The target is an RWD domain-containing protein from Spodoptera.

Target sequence: METDNLTKQDEEIEALSAIYGDDWAMESDKTRSYSIKILEKEYEVVLYVTMPEDYPSQSPPSYEFSAPWMDRKDKSELHQALDEIYLENIGECVVFQWVEKIREVLQTIKPKKRREVNERTKSKSPPTVSSDTSLKCSY

Starting nanobody, numbered sequentially along the chain: QVQLVESGGGLVQSGDSLRLSCTASGRDDRILSMGWYRQAPGKRRELVADIFTNGKTRYADSVKGRFTISRDNTKDTVYLQMNSLKPEDTAVYYCNALYGLGFDLYWGKGTQVTVSS

The two are predicted to dock like this:
Amino acid sequence: METDNLTKQDEEIEALSAIYGDDWAMESDKTRSYSIKILEKEYEVVLYVTMPEDYPSQSPPSYEFSAPWMDRKDKSELHQALDEIYLENIGECVVFQWVEKIREVLQTIKPKKRREVNERTKSKSPPTVSSDTSLKCSY
Amino acid sequence: QVQLVESGGGLVQSGDSLRLSCTASGRDDRILSMGWYRQAPGKRRELVADIFTNGKTRYADSVKGRFTISRDNTKDTVYLQMNSLKPEDTAVYYCNALYGLGFDLYWGKGTQVTVSS
């Protein structure tokens, strides 16, 4: 792992941890996987990220998000927004920008009355990251 | 099952050229970038070049001006034109592809490039 990448990752983790407090969690130190719980209005998105050794210089983090209340169209638009943030910031840390984009989207999303009770979506834990040699590295 | 298949490696003399190619298959969603890394014995794998869907490219300083990456999106194929090869370019060259929708990254098995002095 290059020293500069690890330093940037640790700085981003420290800043995110300080800002989000109990809403930030380390899911696996072994794979450098973290989660951020993002709440706006009555809506919650949990963003899961895994930071490869070559992040940010050569690769982005991998990510998933959990928002079971969100319809497929809105999920697709959010994925596209996160993709475009990376494409505009190749070589830079992006997790802060992703979190802020998710907050922005949640502030503007209109409730769909067919979406049931506004309960928080639970994620008990992220899936355990499998060792898969085709998926781990970097950019 | 995603597969990346590299070809075009071989043994050449200093100053020669080679063209590597890599084709990705197994997923229908958008490939955000394709690229080439290399690993020499006893060294860590390093970026050589990559190309993104928005047209941006990156090159390692050691290959700028000598190597050119290009992409054929109709075939999900990336090419690396390697000119003015040097013995220090000797390595296994790995293709990778970064898919959208969570940024899944896949690697090829590699192709050997050997440049004799």

All structures and binding effects here are predicted by computation, not measured in a laboratory.

## Design 1

Problem: What does K56->W do in the binder's CDR2?

Solution: Predicted binding is reduced. Lysine donates a hydrogen bond to the backbone of target L87, whereas the tryptophan design has no reliable pose. A rigid ring is probably a poor stand-in for that flexible, charged donor.

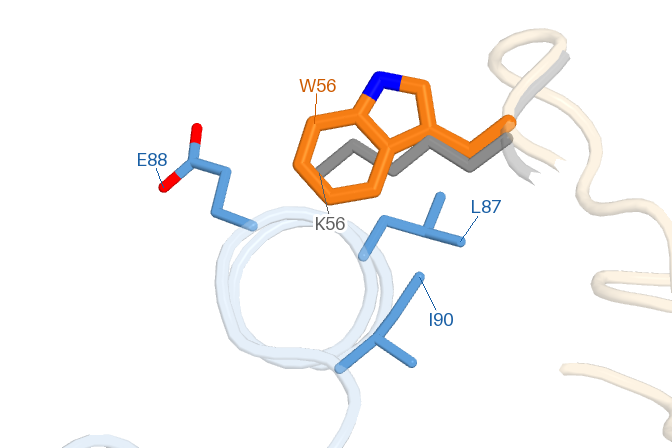
K56->W near target L87, E88 and I90, with the old side chain gray, the new one orange and target residues blue. The close-ups each come from a single predicted structure, whose polar contacts are dashed; only those that persist from model to model count as bonds in the text.

## Design 2

Problem: How does R58->K, also in CDR2, fare?

Solution: It comes out far behind in the prediction. Arginine hydrogen-bonds to the backbone of target loop residues S57 and Q58 and rests against Q58 and I90. Lysine keeps the charge but yields no trustworthy pose, suggesting that arginine's reach and multiple donors matter.

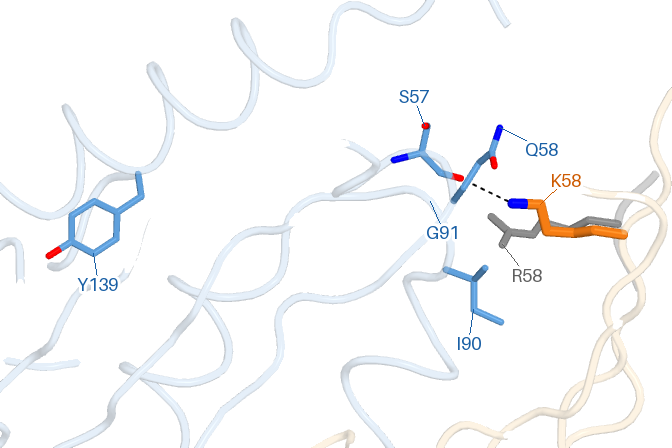
R58->K beside target S57, Q58 and I90.

## Design 3

Problem: What follows from F103->W in CDR3?

Solution: This is a much poorer predicted binder. Phenylalanine nestles among target P60, Y63, D83, Y86 and W98, a largely hydrophobic site. With tryptophan the complex cannot be modelled confidently, perhaps because the double ring is too big.

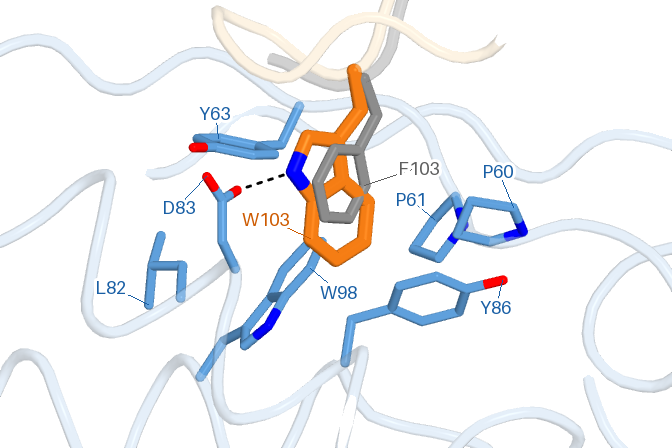
F103->W among target P60, Y63, Y86 and W98.

## Design 4

Problem: Does S33->G in CDR1 change anything?

Solution: Predicted binding is improved, and this design becomes the current lead. Neither residue touches the target consistently. Elsewhere, binder Y37 gains contact with target Q58 and binder L98 with target Y86, while binder R30 loses its salt bridge to target E84. Glycine may let the binder settle differently, an indirect effect.

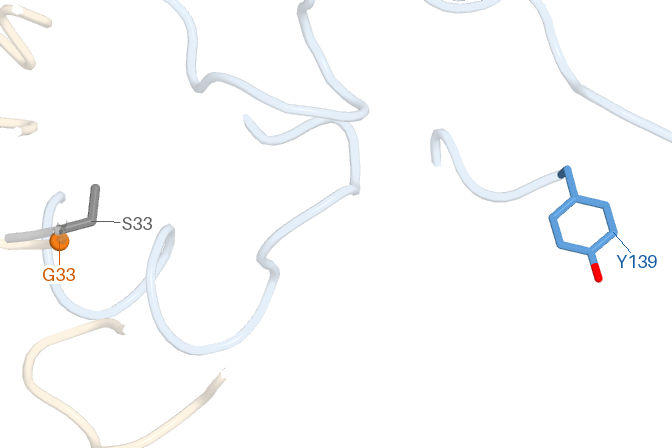
S33->G, shown with target Y139.

## Design 5

Problem: With G33 in place, what does L105->Y do in CDR3?

Solution: The design falls far behind in the prediction. Leucine only grazes target S59, and tyrosine leaves the pose uncertain. So faint an original contact does not explain the drop.

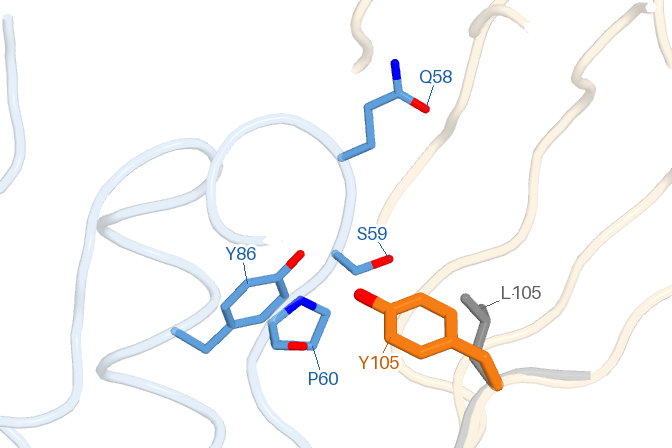
L105->Y laid onto the earlier pose, near target Q58, S59 and P60.

## Design 6

Problem: What comes of adding a hydroxyl with F52->Y in CDR2?

Solution: Predicted binding is sharply reduced. Phenylalanine lies against target Y86, L87 and I90, and no dependable pose emerges for tyrosine. This greasy patch may offer the hydroxyl neither room nor a partner.

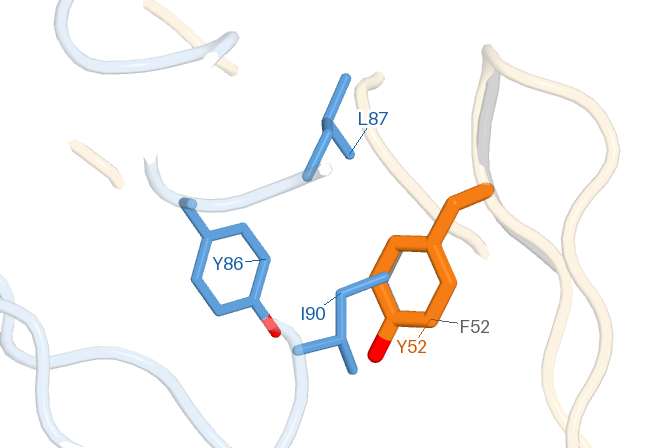
F52->Y laid onto the earlier pose, facing target Y86, L87 and I90.

## Design 7

Problem: How does a small polar residue, R58->S, compare with the current lead?

Solution: It makes a far poorer predicted binder. Arginine bonds to the backbone of target S57 and Q58 and leans on I90. Serine, which gives no convincing pose, is probably too short to do either job.

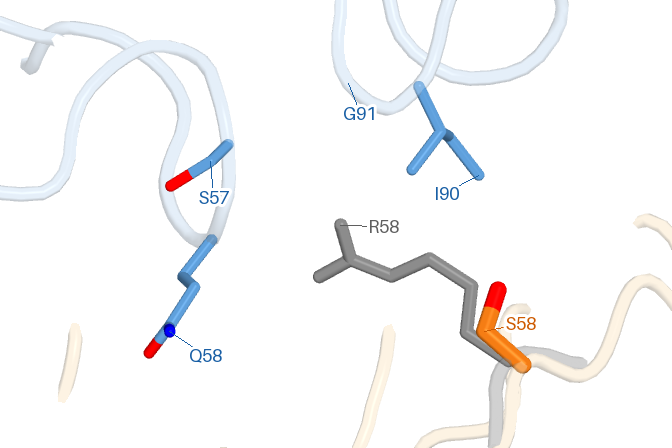
R58->S laid onto the earlier pose, near target S57, Q58 and I90.

## Design 8

Problem: What happens with F103->L?

Solution: The design comes out ahead in the prediction and becomes the current lead. Leucine keeps the contacts with target P60, Y63, Y86 and W98, giving up D83, which now hydrogen-bonds to the backbone of binder L101. Binder Y37 loses touch with target Q58, and binder F52 with target Y86. Taken with the tryptophan result, this suggests that the site prefers a compact hydrophobic group.

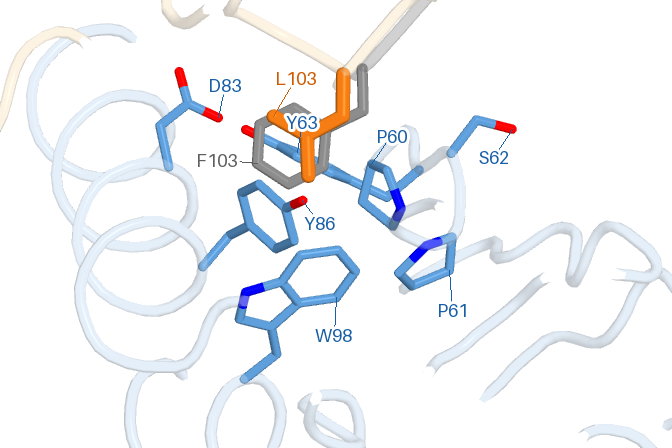
F103->L among target P60, Y63, D83, Y86 and W98.

## Design 9

Problem: How does L105->Y fare now that the current lead carries G33 and L103?

Solution: Predicted binding is reduced, though this time a pose forms. Where leucine brushes target S59, tyrosine packs against S59 and P60 and hydrogen-bonds to the Q58 backbone. Binder R58 also gains packing with target Q58. The added contacts leave the decline unexplained.

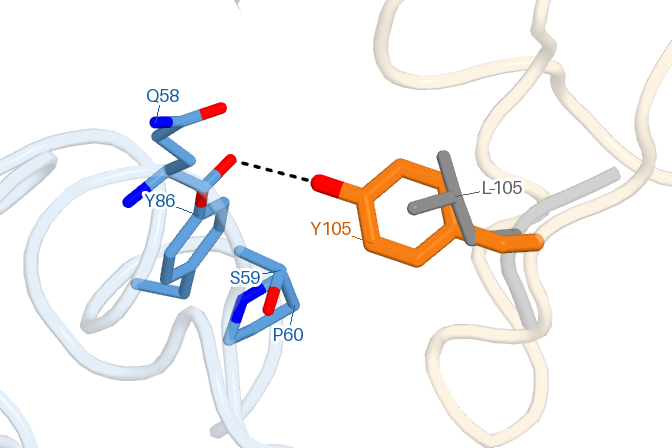
L105->Y beside target Q58, S59 and P60.

## Design 10

Problem: What is the effect of L32->M in CDR1?

Solution: A much poorer predicted binder results. Leucine sits against D83 and L87 on a target helix, while the methionine design cannot be placed with confidence. A branched side chain may fit this surface more snugly than a long, flexible one.

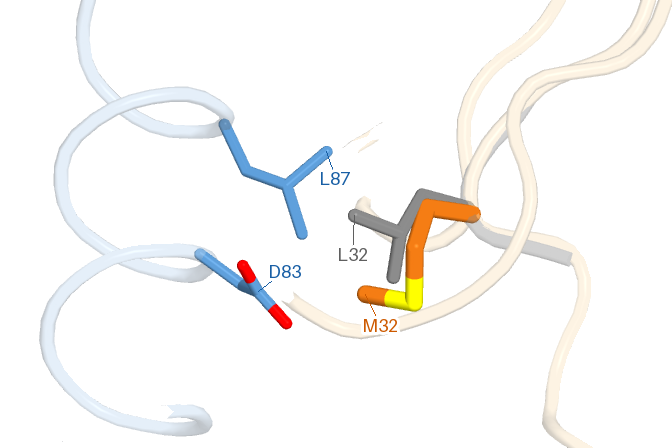
L32->M laid onto the earlier pose, near target D83 and L87.

## Design 11

Problem: What does one methyl group, G102->A, do in CDR3?

Solution: It puts the design far behind in the prediction. Glycine pairs backbone to backbone with target strand residue Y63, and alanine gives no reliable pose. The pairing may rely on a loop shape that glycine adopts most easily.

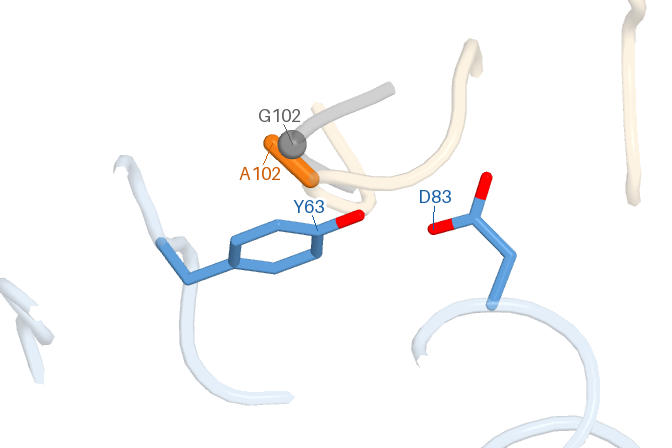
G102->A laid onto the earlier pose, near target Y63 and D83.

## Design 12

Problem: What about N54->D in CDR2?

Solution: Predicted binding is essentially unchanged, so the current lead stays. Asparagine hydrogen-bonds to the backbone of target L87, but aspartate, lacking the amide donor, hardly touches it. Binder K56 also loses its packing and hydrogen bond with target I90. These contacts seem dispensable, or their loss is offset in some unseen way.

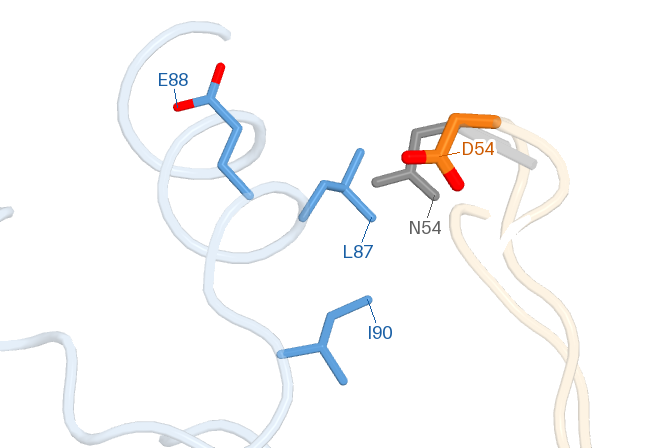
N54->D near target L87, E88 and I90.

## Design 13

Problem: Where does trimming CDR3 with L101->A leave the design?

Solution: Predicted binding is greatly improved, making this the current lead. Like leucine, alanine touches target H79 and hydrogen-bonds through its backbone to target D83. Binder F52 also regains target Y86. A methyl group appears sufficient here, and shedding bulk may let the loop seat more comfortably.

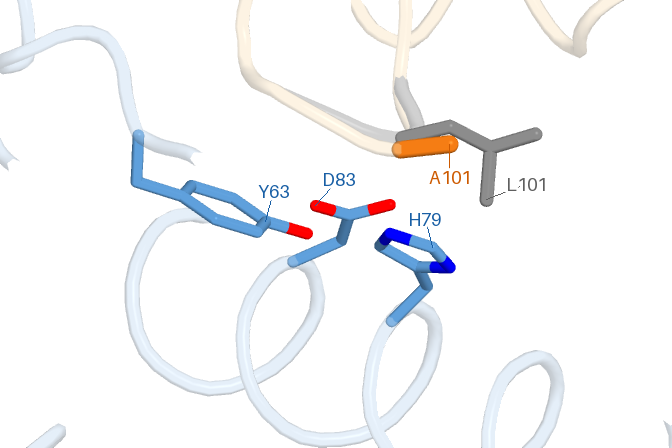
L101->A near target Y63, H79 and D83.

## Design 14

Problem: With G33, A101 and L103 carried forward, what does R58->M do?

Solution: The design lands far behind in the prediction. Methionine only skims target S57 and I90, and its side chain cannot donate arginine's hydrogen bonds to the S57 and Q58 backbone. Binder F52 loses target Y86 as well. Length alone seems insufficient.

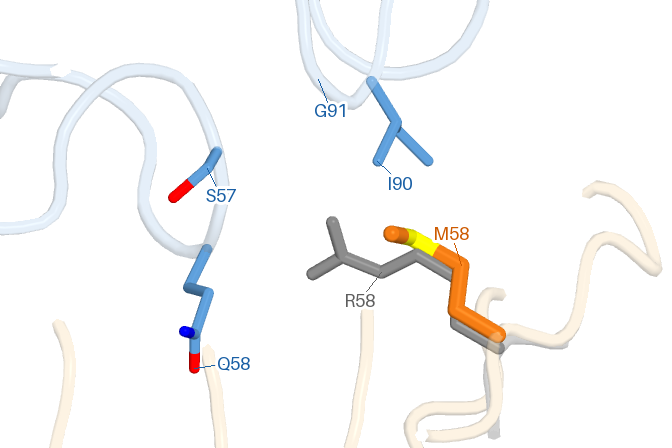
R58->M beside target S57, Q58 and I90.

## Design 15

Problem: How does L98->Y in CDR3 turn out?

Solution: Predicted binding is heavily reduced. Leucine fits against target P60 and Y86, and with tyrosine the pose is uncertain. Both target residues also contact binder L103, so a large ring may crowd the cluster.

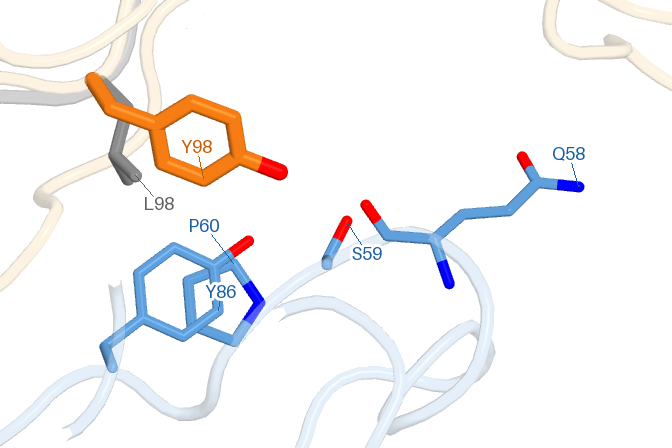
L98->Y laid onto the earlier pose, near target P60 and Y86.

## Design 16

Problem: What does G102->S bring?

Solution: It is a poorer predicted binder. Serine keeps the backbone pairing with target Y63 but loses glycine's second hydrogen bond to that residue, while the backbone of binder A101 gains bonds to target Y63 and H79. The loop seems to adjust at a cost. Alanine also falls behind, so glycine's backbone freedom probably matters.

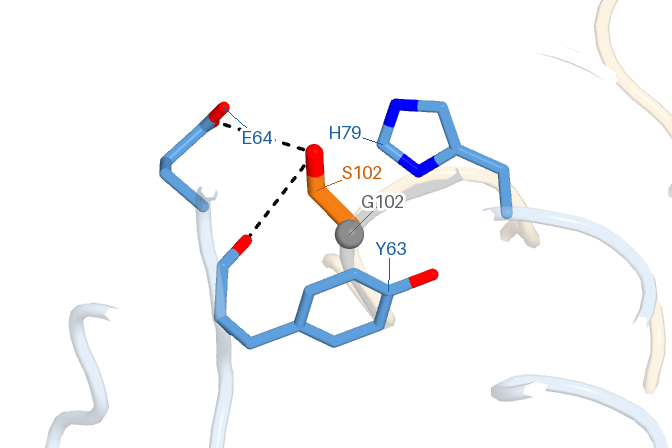
G102->S near target Y63, E64 and H79.

## Design 17

Problem: How does a branched hydrophobic residue, R58->I, perform?

Solution: It comes out behind in the prediction. Isoleucine makes only glancing contact with target I90, and the hydrogen bonds to target S57 and Q58 disappear. Every replacement tried lacks arginine's guanidinium group, the likely common cause, though the contacts do not show why isoleucine costs less than methionine.

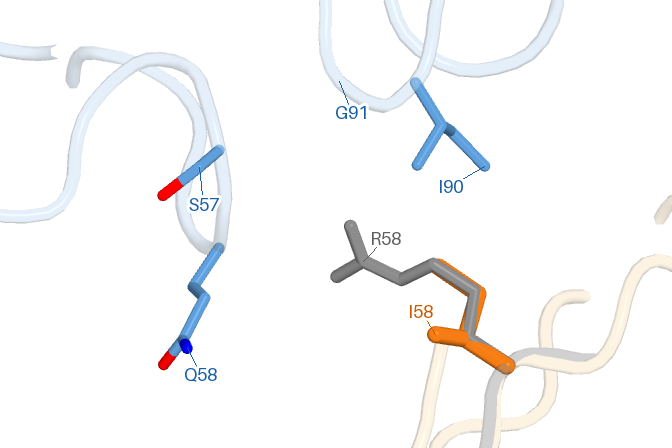
R58->I beside target S57, Q58 and I90.

## Design 18

Problem: What results from placing a charge in CDR1 with L32->R?

Solution: Predicted binding is reduced. Arginine keeps leucine's packing on target D83 and L87 and adds salt bridges to D83 and E84. Binder L103 gains target D83, while binder F52 loses target Y86. Exposed salt bridges often add little, and as with methionine, a flexible chain may fit less well than leucine.

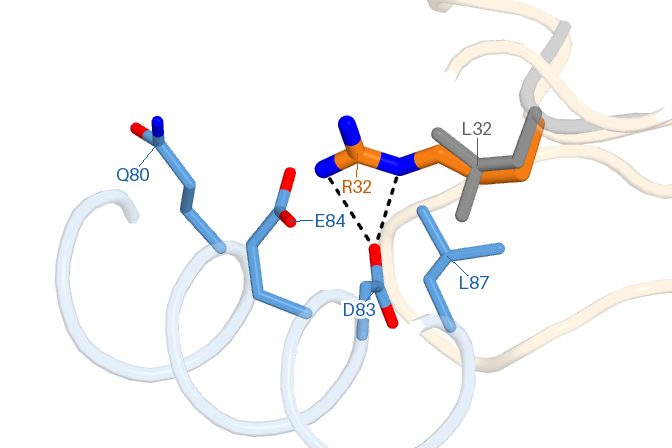
L32->R with the old binder laid onto the new pose, near target D83, E84 and L87.

## What the predictions favor

The best design overall is design 13, carrying S33->G/L101->A/F103->L. It comes out far ahead of the start in the prediction, with a confidently modelled interface.

Final sequence: QVQLVESGGGLVQSGDSLRLSCTASGRDDRILGMGWYRQAPGKRRELVADIFTNGKTRYADSVKGRFTISRDNTKDTVYLQMNSLKPEDTAVYYCNALYGAGLDLYWGKGTQVTVSS

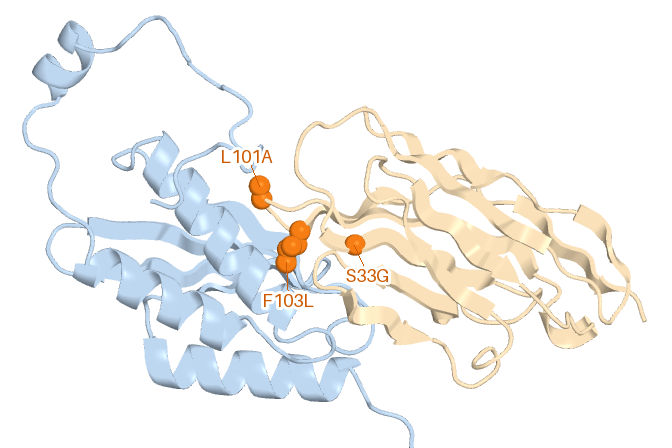
The final complex, target pale blue and binder pale orange, with side chains that differ from the start as orange spheres.

The predictions favor closely fitting hydrophobic side chains at the center: binder L103 against target P60, Y63, Y86 and W98, binder L98 against target P60 and Y86, and binder F52 and L32 along the target helix around L87. Small residues suit the binder's loops, with G33 in CDR1, A101 beside target H79 and D83, and G102 pairing with the target Y63 backbone.

The key polar residue appears to be binder R58, bonding to the backbone of target S57 and Q58. Binder K56 is preferred to tryptophan, while position 54 accepts asparagine or aspartate. Framework R44 and L47 contact target E2 and Q58 but are untested.

The predictions argue against replacing binder R58 or G102, against larger rings at 52, 98, 103 and 105, and against long, flexible chains at 32. On this target, extra contacts alone do not make a better predicted binder.